Mutating a helical minibinder against the transcriptional regulator BlaI

The site on BlaI, a transcriptional regulator from Actinomycetota, posed a problem of mixed chemistry. Its helices displayed tyrosine, methionine and threonine side chains alongside an arginine, while a neighbouring loop carried both positive and negative charges. A binder had to cover the nonpolar surfaces while finding partners for any polar groups it shielded from water.

The target sequence, possibly a single domain of the protein, was: MRRMNGLGDLERAVMDTLWASPTPQTVRQVHEALSRDRSLAYTTVMTVLQRLAKKNLVTQIRDDRAHKYVPTHPREDLVASLMVDALSEADAPGSRHAALVSFVGRVGADEAEALRNALDELEAARGSSDTR

The starting minibinder, 73 residues long, was: SVEDLIMELLALMDKHYPEAEAEGNEELLDIIEEFMEEFFEELENNEDDEEWLKKQMKKLEELIEEYEKRQQQ

Co-folded model of the target and the binder:
Amino acid sequence: MRRMNGLGDLERAVMDTLWASPTPQTVRQVHEALSRDRSLAYTTVMTVLQRLAKKNLVTQIRDDRAHKYVPTHPREDLVASLMVDALSEADAPGSRHAALVSFVGRVGADEAEALRNALDELEAARGSSDTR
Amino acid sequence: SVEDLIMELLALMDKHYPEAEAEGNEELLDIIEEFMEEFFEELENNEDDEEWLKKQMKKLEELIEEYEKRQQQ
Repeated sequence: MRRMNGLGDLERAVMDTLWASPTPQTVRQVHEALSRDRSLAYTTVMTVLQRLAKKNLVTQIRDDRAHKYVPTHPREDLVASLMVDALSEADAPGSRHAALVSFVGRVGADEAEALRNALDELEAARGSSDTR
Repeated sequence: SVEDLIMELLALMDKHYPEAEAEGNEELLDIIEEFMEEFFEELENNEDDEEWLKKQMKKLEELIEEYEKRQQQ
């Protein structure tokens, strides 16, 4: 299976569980959520959470009774990283430009307007920086 | 080896946890979970320490035995 986001399938499943959860989760809560349709050892879930913590993808909250875990960053940050990684697959200098043009041609009107606004904000920030 | 001891300890934890879970034994689940959290927190600093690993196995066994003794009262 291809790893599209630098995360294995189980690591991604853990992140998805945490991003969907409104509150910090214990290992038991993550294990219960993932075990509904697959057989998983509790120690496997614990190991994955420790690995994600080392990658700074989850943050451990210390508690007297049980440690809890939250995503370090919103899901949007991972999605943005995936988009940048996909763009980097372009082999030649001109290929990135062509990929961006193709992408812009495929997005909906709402996304195109969001992109335009983001670019306008970026240009405004650079203009401010240039003037001091 | 150290790797064999770690795998043995993980297997022991993975044996007891599903058994407690199937019985709905919340107290025993809490005991095992607290042990596992301490174990994983300290493991990175003790990965090459066979004596520490053997002590962890005995500690888990003793926690379960202490629980079982309390159930006989």

All structures and binding changes described here were computed, and none was confirmed by measurement. Each step mutated the best design so far, called the template.

Step 1 made F40L in the binder's second helix, where Phe40 rested against target Met46. Once F40L was introduced, the predicted interaction weakened, and the template was kept. Leu40 still reached Met46, but binder Met36 lost its contact with target Tyr42. The smaller leucine probably filled this nonpolar patch less well than the aromatic ring.

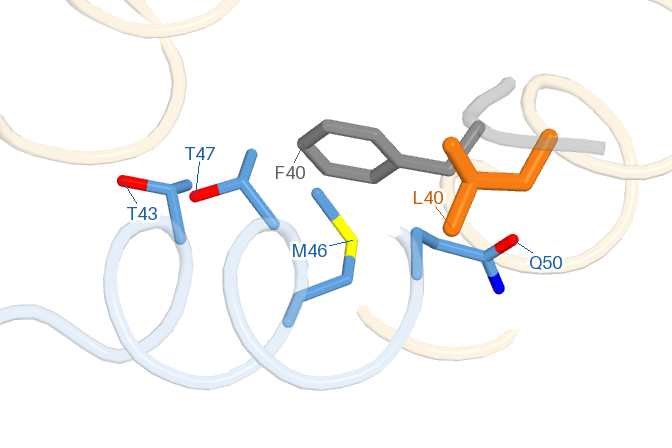
F40L beside target Thr43, Met46, Thr47 and Gln50, with the old side chain in gray, the new one in orange and target residues in blue. These views use one predicted model apiece and draw its polar contacts as dashes; the description keeps to bonds found in a majority of the models.

Step 2 made E37K. Binder Glu37 lay against target Met46 and His67 and hydrogen-bonded to the His67 backbone. What E37K produced was much weaker predicted binding, and it was dropped. Lys37 still touched His67 but bonded to the backbone of target Asp64 instead, while binder Glu41 gained a hydrogen bond to His67. Losing the original backbone bond and bringing a positive charge toward the loop bearing target Arg62 and Arg65 may both have been costly.

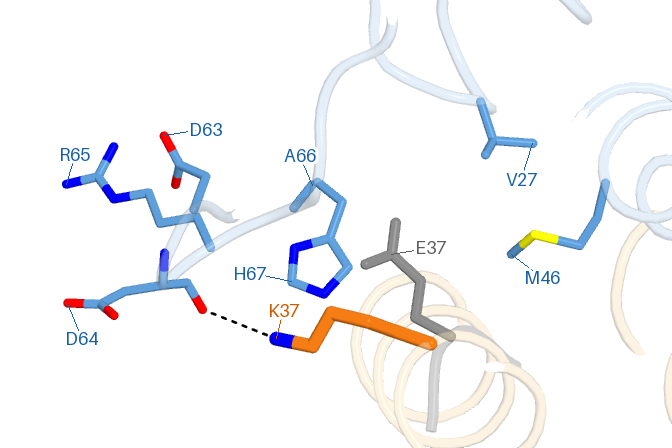
E37K with target Val27, Met46 and the loop from Asp63 to His67.

Step 3 made D14L in the first helix, where binder Asp14 touched target Thr43 and hydrogen-bonded to it. Against the template, D14L was predicted to leave a far poorer binder, and it was set aside. The variant could not be placed reliably on the target. Leucine resembles aspartate in size but its side chain cannot accept a hydrogen bond, which suggested that this bond helped to position the helix.

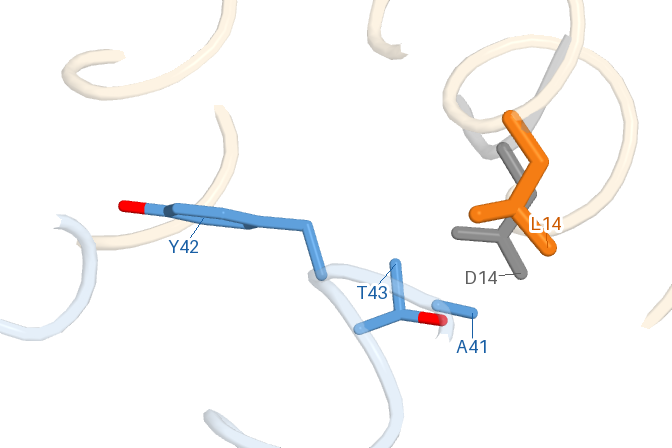
D14L, overlaid on the template's pose, with target Ala41, Tyr42 and Thr43.

Step 4 combined E33M and F40S. Binder Glu33 lay against target Arg28 and Tyr42 and formed a salt bridge with the arginine, while Phe40 covered target Met46. Introducing the pair brought a steep decline in predicted binding, so neither was kept. No dependable model of the complex emerged. A charge pair and a large nonpolar side chain had been removed together, and either loss could have been responsible.

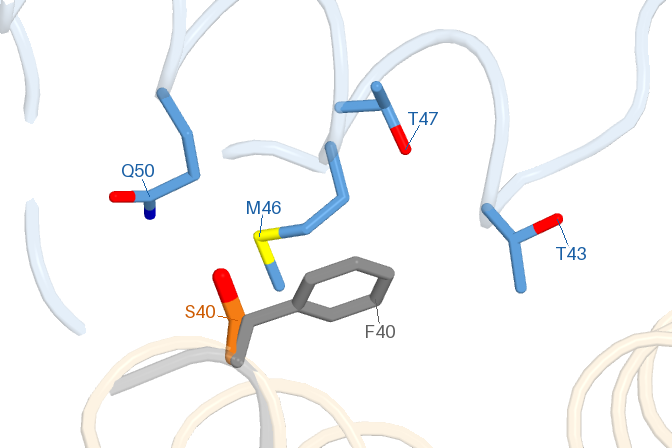
F40S, overlaid on the template's pose, with target Thr43, Met46, Thr47 and Gln50.

Step 5 paired E21L with E33F. Binder Glu21, on the first helix, only grazed target His31, whereas Glu33 engaged target Arg28 and Tyr42. The predicted interface was far worse than that of the template, which stayed in place. The binder's position became uncertain. A phenyl ring presumably could not replace a carboxylate beside Arg28, although the effect of Leu21 was not separated out.

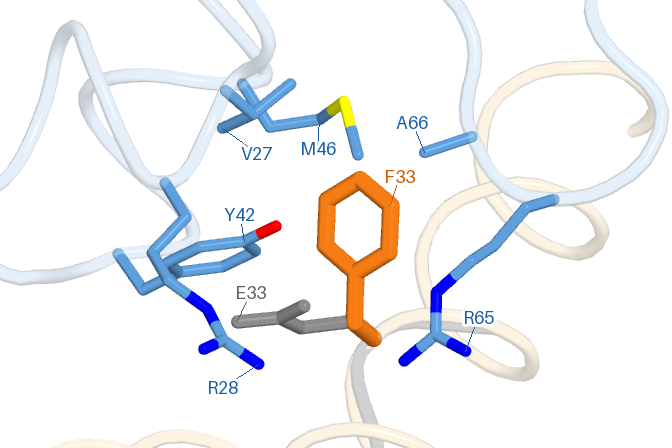
E33F, overlaid on the template's pose, with target residues including Arg28, Tyr42 and Met46.

Step 6 made E33R alone, reversing the charge of the binder glutamate that met target Arg28 and Tyr42. Once E33R was introduced, the modelled interaction weakened sharply, and the mutation was discarded. There was no trustworthy arrangement from which to read contacts. The likely cause was that attraction to Arg28 had turned into repulsion.

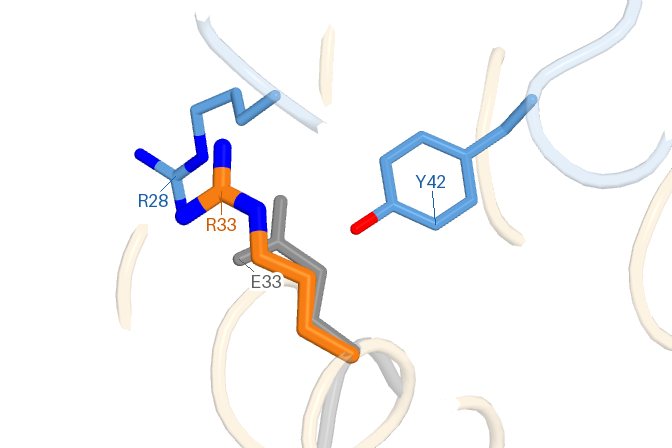
E33R, overlaid on the template's pose, with target Arg28 and Tyr42.

Step 7 combined M13I and E37Q. Binder Met13, on the first helix, leaned on target Thr43, and Glu37 contacted target Met46 and His67. What the pair produced was tighter predicted binding, and this variant became the template. Ile13 kept the Thr43 contact. Gln37 hydrogen-bonded to the backbone of target Asp63, Asp64 and His67 and nestled against Ala66 and His67. Elsewhere, binder Glu41 gained a bond to His67 and binder Met36 left Thr43. An amide can both donate and accept hydrogen bonds, which plausibly suited the loop backbone, but neither mutation was tested alone.

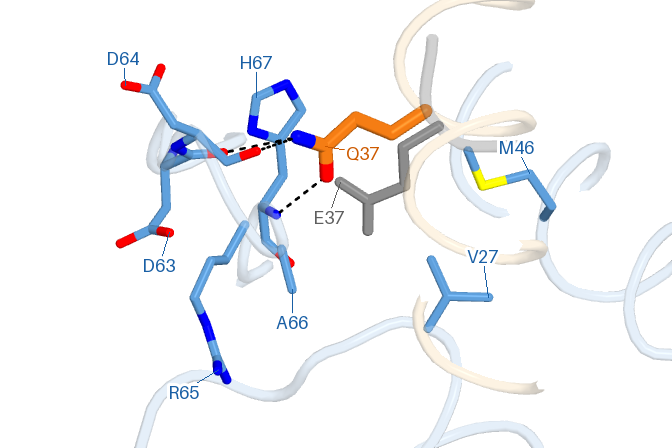
E37Q with target Val27, Met46 and the loop from Asp63 to His67.

Step 8 made E33W in the new template, replacing the binder glutamate beside target Arg28 and Tyr42. Against the template, E33W was predicted to leave a poorer binder, and it was not retained. The binder sat differently, with Trp33 against target Met46, Gln50 and Tyr69 and its backbone hydrogen-bonded to Gln50. These new contacts apparently did not make up for the original arrangement and its salt bridge.

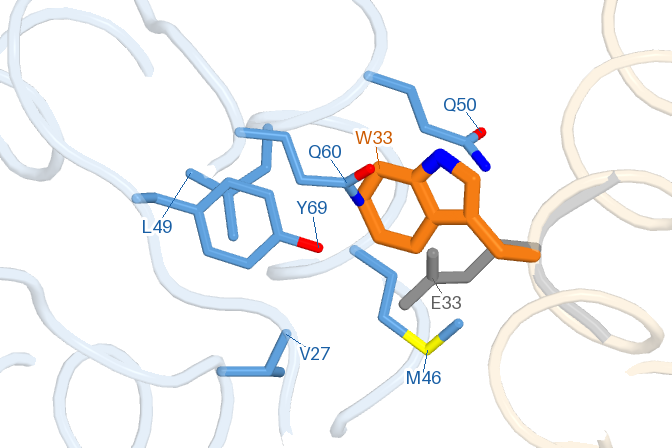
E33W, with the template overlaid on the variant's pose, near target Met46, Gln50 and Tyr69.

Step 9 made E41D in the second helix. Binder Glu41 formed a salt bridge with target Arg62 and a hydrogen bond with target His67. Introducing E41D gave an improvement in predicted binding, and it joined M13I and E37Q in the template. Asp41 preserved both interactions and also settled against His67. Being one methylene shorter, it may have held the same charge more snugly against the loop, with less flexibility to lose on binding.

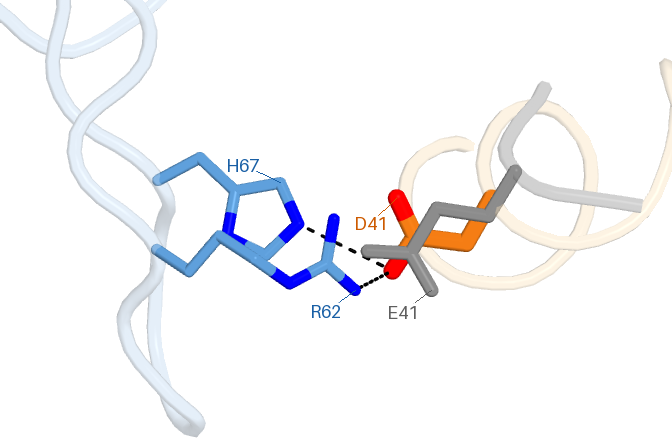
E41D with target Arg62 and His67.

Step 10 combined M36W and F40K. In this template, binder Met36 touched target Tyr42 and Met46, and Phe40 touched target Met46 and Gln50. The computed interface was far worse than the template's, and both mutations were dropped. The binder changed position, with Trp36 against target Thr43 and Met46 and hydrogen-bonded to Thr47, which Lys40 only brushed. Extra bulk at one position and a charge at the other probably disrupted the nonpolar fit.

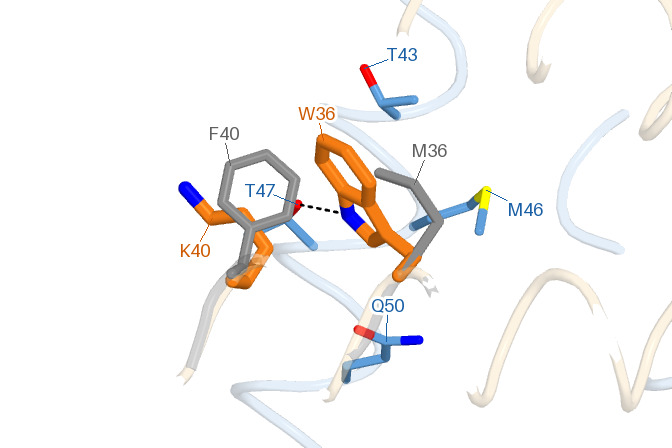
M36W and F40K, with the template overlaid on the variant's pose, near target Thr43, Met46, Thr47 and Gln50.

Step 11 paired Q37F with F40P. Binder Gln37 bonded to the backbone of target Asp63 and His67, while Phe40 lay over target Met46 and Gln50. Once both were introduced, the predicted interaction weakened greatly, and the template stood. Phe37 spread along the target loop and bonded to His67 through its own backbone, while Pro40 reached only Gln50. Binder Asp41 lost its hold on His67, and binder Glu21 approached the like-charged target Glu32. New contacts from binder Asp14 to target Ala41 and from binder Glu38 to target Arg62 did not compensate. The missing amide and proline's tendency to distort helices were both plausible causes.

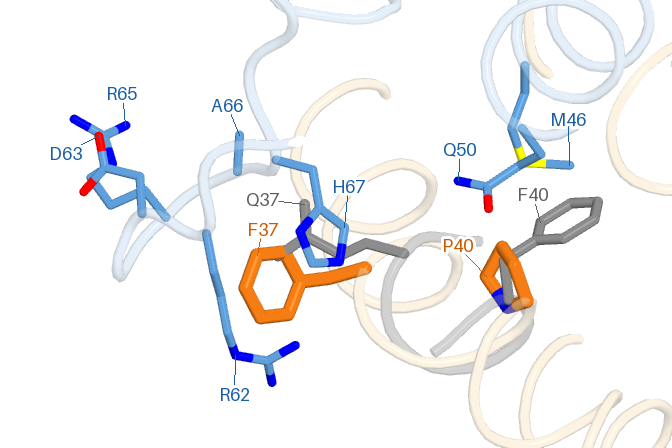
Q37F and F40P with target residues including Met46, Gln50, Arg62, Asp63 and His67.

Step 12 combined E21D, at the binder's marginal contact with target His31, and E33W, at its contact with target Arg28 and Tyr42. What they produced was much weaker predicted binding, and neither was carried forward. The variant had no well-defined placement. Loss of the Glu33 salt bridge probably contributed, but the larger drop than in step 8 could not be assigned to Asp21, because the template had also changed.

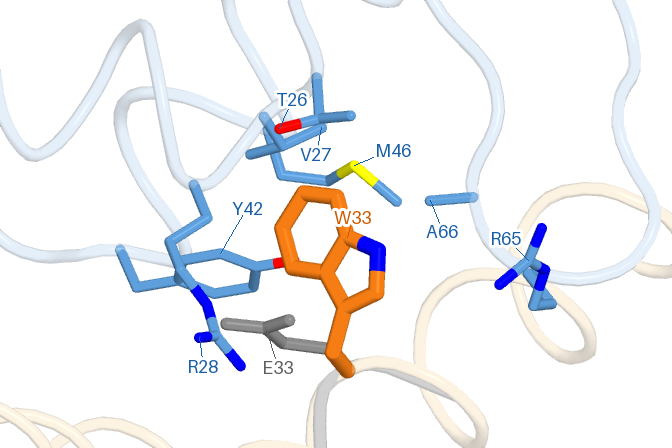
E33W, overlaid on the template's pose, with target residues including Arg28, Tyr42 and Met46.

Step 13 made E44S and N45E further along the second helix, where neither binder residue had a lasting contact with the target. The pair was predicted to leave the binder about as good as the template, which was retained. Ser44 and Glu45 likewise made no steady contact, although binder Gln37 picked up a bond to the backbone of target Asp64. Both positions seemed to lie outside the working interface.

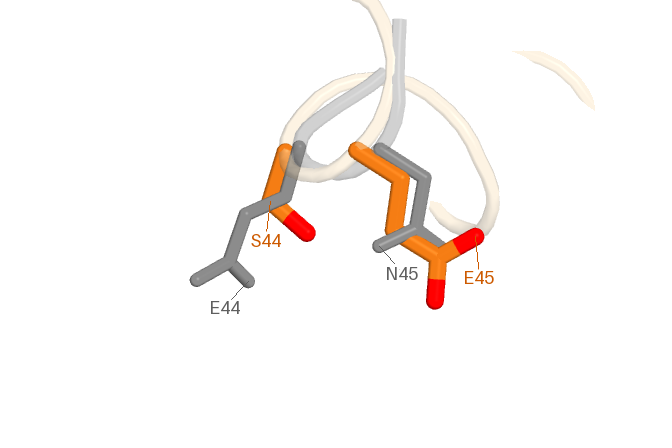
E44S and N45E, with no target residue near enough to be drawn.

Step 14 combined E21K and M36A. Binder Glu21 skimmed target His31, and Met36 lay against target Tyr42 and Met46. Introducing them gave no appreciable shift in predicted binding, and the template stayed. Lys21 formed a salt bridge with target Glu32, and Ala36 retained only Met46. Binder Asp14 gained contact with target Ala41 and hydrogen bonds to the backbone of Tyr42 and Thr43. The two mutations might have cancelled out, or each might have mattered little.

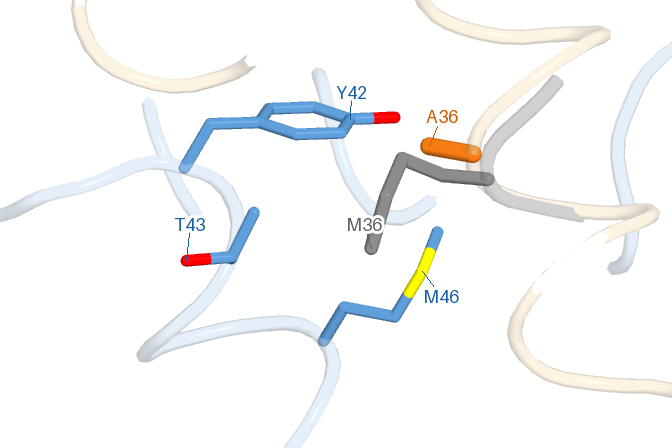
M36A with target Tyr42, Thr43 and Met46.

Step 15 made E21K alone, at the binder position that lightly touched target His31. The predicted interface was about equal to the template's, so the mutation was not adopted. Lys21 again paired with target Glu32, and binder Gln37 added a bond to the target Asp64 backbone. A salt bridge at the rim of an interface competes with water, which may explain why this one added so little.

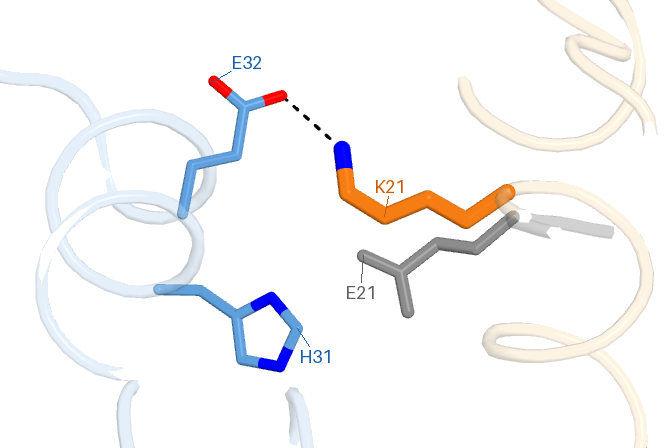
E21K with target His31 and Glu32.

Step 16 combined E26K and D41G on the second helix. Binder Glu26 formed a salt bridge with target Arg28, while Asp41 held target Arg62 and His67. Once the pair was introduced, the modelled interaction weakened, and the template was kept. Neither new residue maintained a target contact, and binder Leu29 slipped off Arg28. Removing an acidic partner from each arginine was the likely cost, though their shares were unknown.

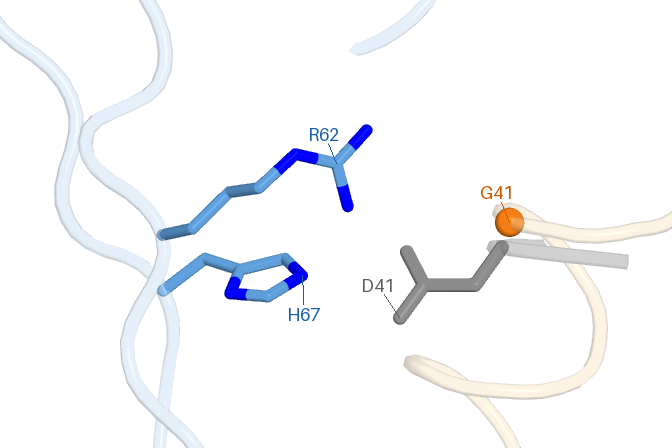
D41G with target Arg62 and His67.

Step 17 paired Y17W with E21T on the first helix. Binder Tyr17 rested on target Tyr42, and Glu21 just reached target His31. What the pair produced was far weaker predicted binding, and it was discarded. Trp17 touched both Tyr42 and His31, while Thr21 had no stable partner. Target Arg28 lost its salt bridge with binder Glu26 and its close packing with binder Glu33. The larger ring may have disturbed the groups around that arginine, but Y17W was not tested alone.

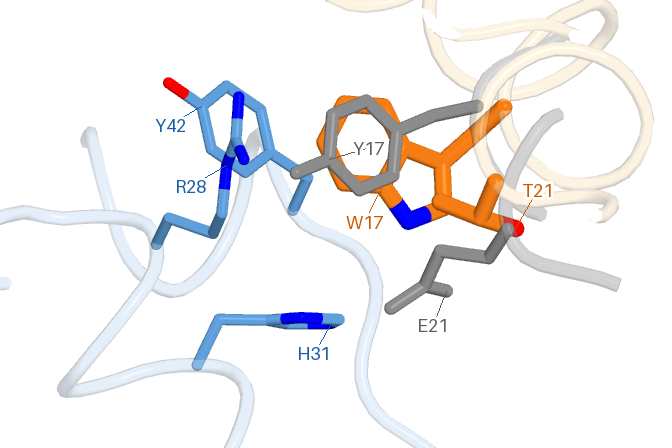
Y17W and E21T with target Arg28, His31 and Tyr42.

Step 18 made M36A alone, shortening the binder side chain that met target Tyr42 and Met46. Against the template, M36A was predicted to leave binding essentially unchanged, and it was not adopted. Ala36 kept the Met46 contact, and binder Asp14 again reached target Ala41 and the backbone of Tyr42 and Thr43. Those gains may have offset the lost packing. Together with step 15, this suggested that each mutation in step 14 had been roughly neutral.

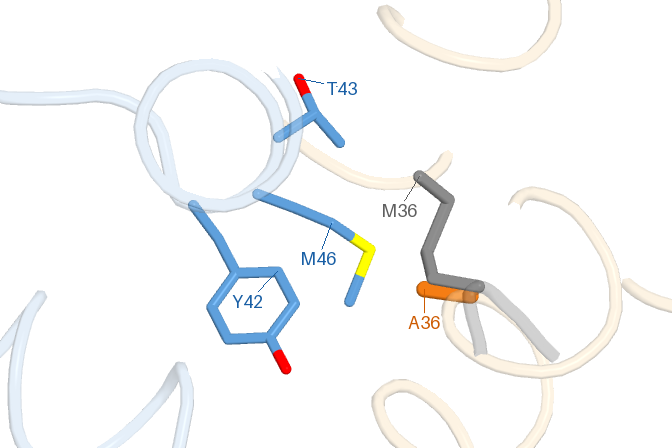
M36A beside target Tyr42, Thr43 and Met46.

The best design overall was the template from step 9, carrying M13I, E37Q and E41D. It was predicted to bind far better than the starting design, and its interface was modelled with confidence. Its sequence was: SVEDLIMELLALIDKHYPEAEAEGNEELLDIIEEFMQEFFDELENNEDDEEWLKKQMKKLEELIEEYEKRQQQ

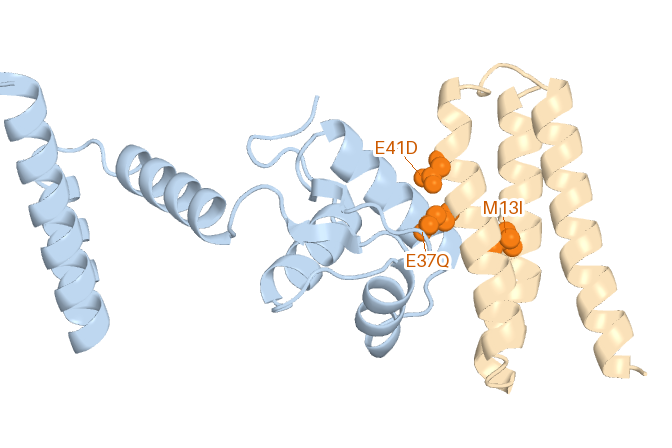
The whole final complex, with the target in pale blue, the binder in pale orange and the side chains changed by M13I, E37Q and E41D as orange spheres.

Around target Arg28, the predictions favored an acidic cluster of binder Glu26, Asp30 and Glu33, with Leu29 packed alongside. Every variant that replaced Glu33 fared worse, whether with a nonpolar, aromatic or basic side chain. At the target loop, they favored a short acid at binder position 41 for Arg62 and His67, and a neutral amide at position 37 for the backbone, although that amide was only seen together with Ile13. On the first helix, they favored a hydrogen-bonding Asp14 at target Thr43, flanked by nonpolar Leu10 and Ile13, with Tyr17 against target Tyr42. Over target Met46, the aromatic Phe40 was preferred to every alternative tried.

The predictions argued against positive charge at binder positions 33 and 37 and against leucine at 14 or 40. On the less direct evidence of paired mutations, they also argued against tryptophan at 17 or 36, serine, lysine or proline at 40, and removal of the acids at 26 and 41. Lys21, Ala36 and the Ser44 and Glu45 pair were tolerated without benefit. Overall, the predictions favored conservative adjustments of side-chain shape and polarity that kept the target's Arg28 and Arg62 paired with acids and its nonpolar patch covered.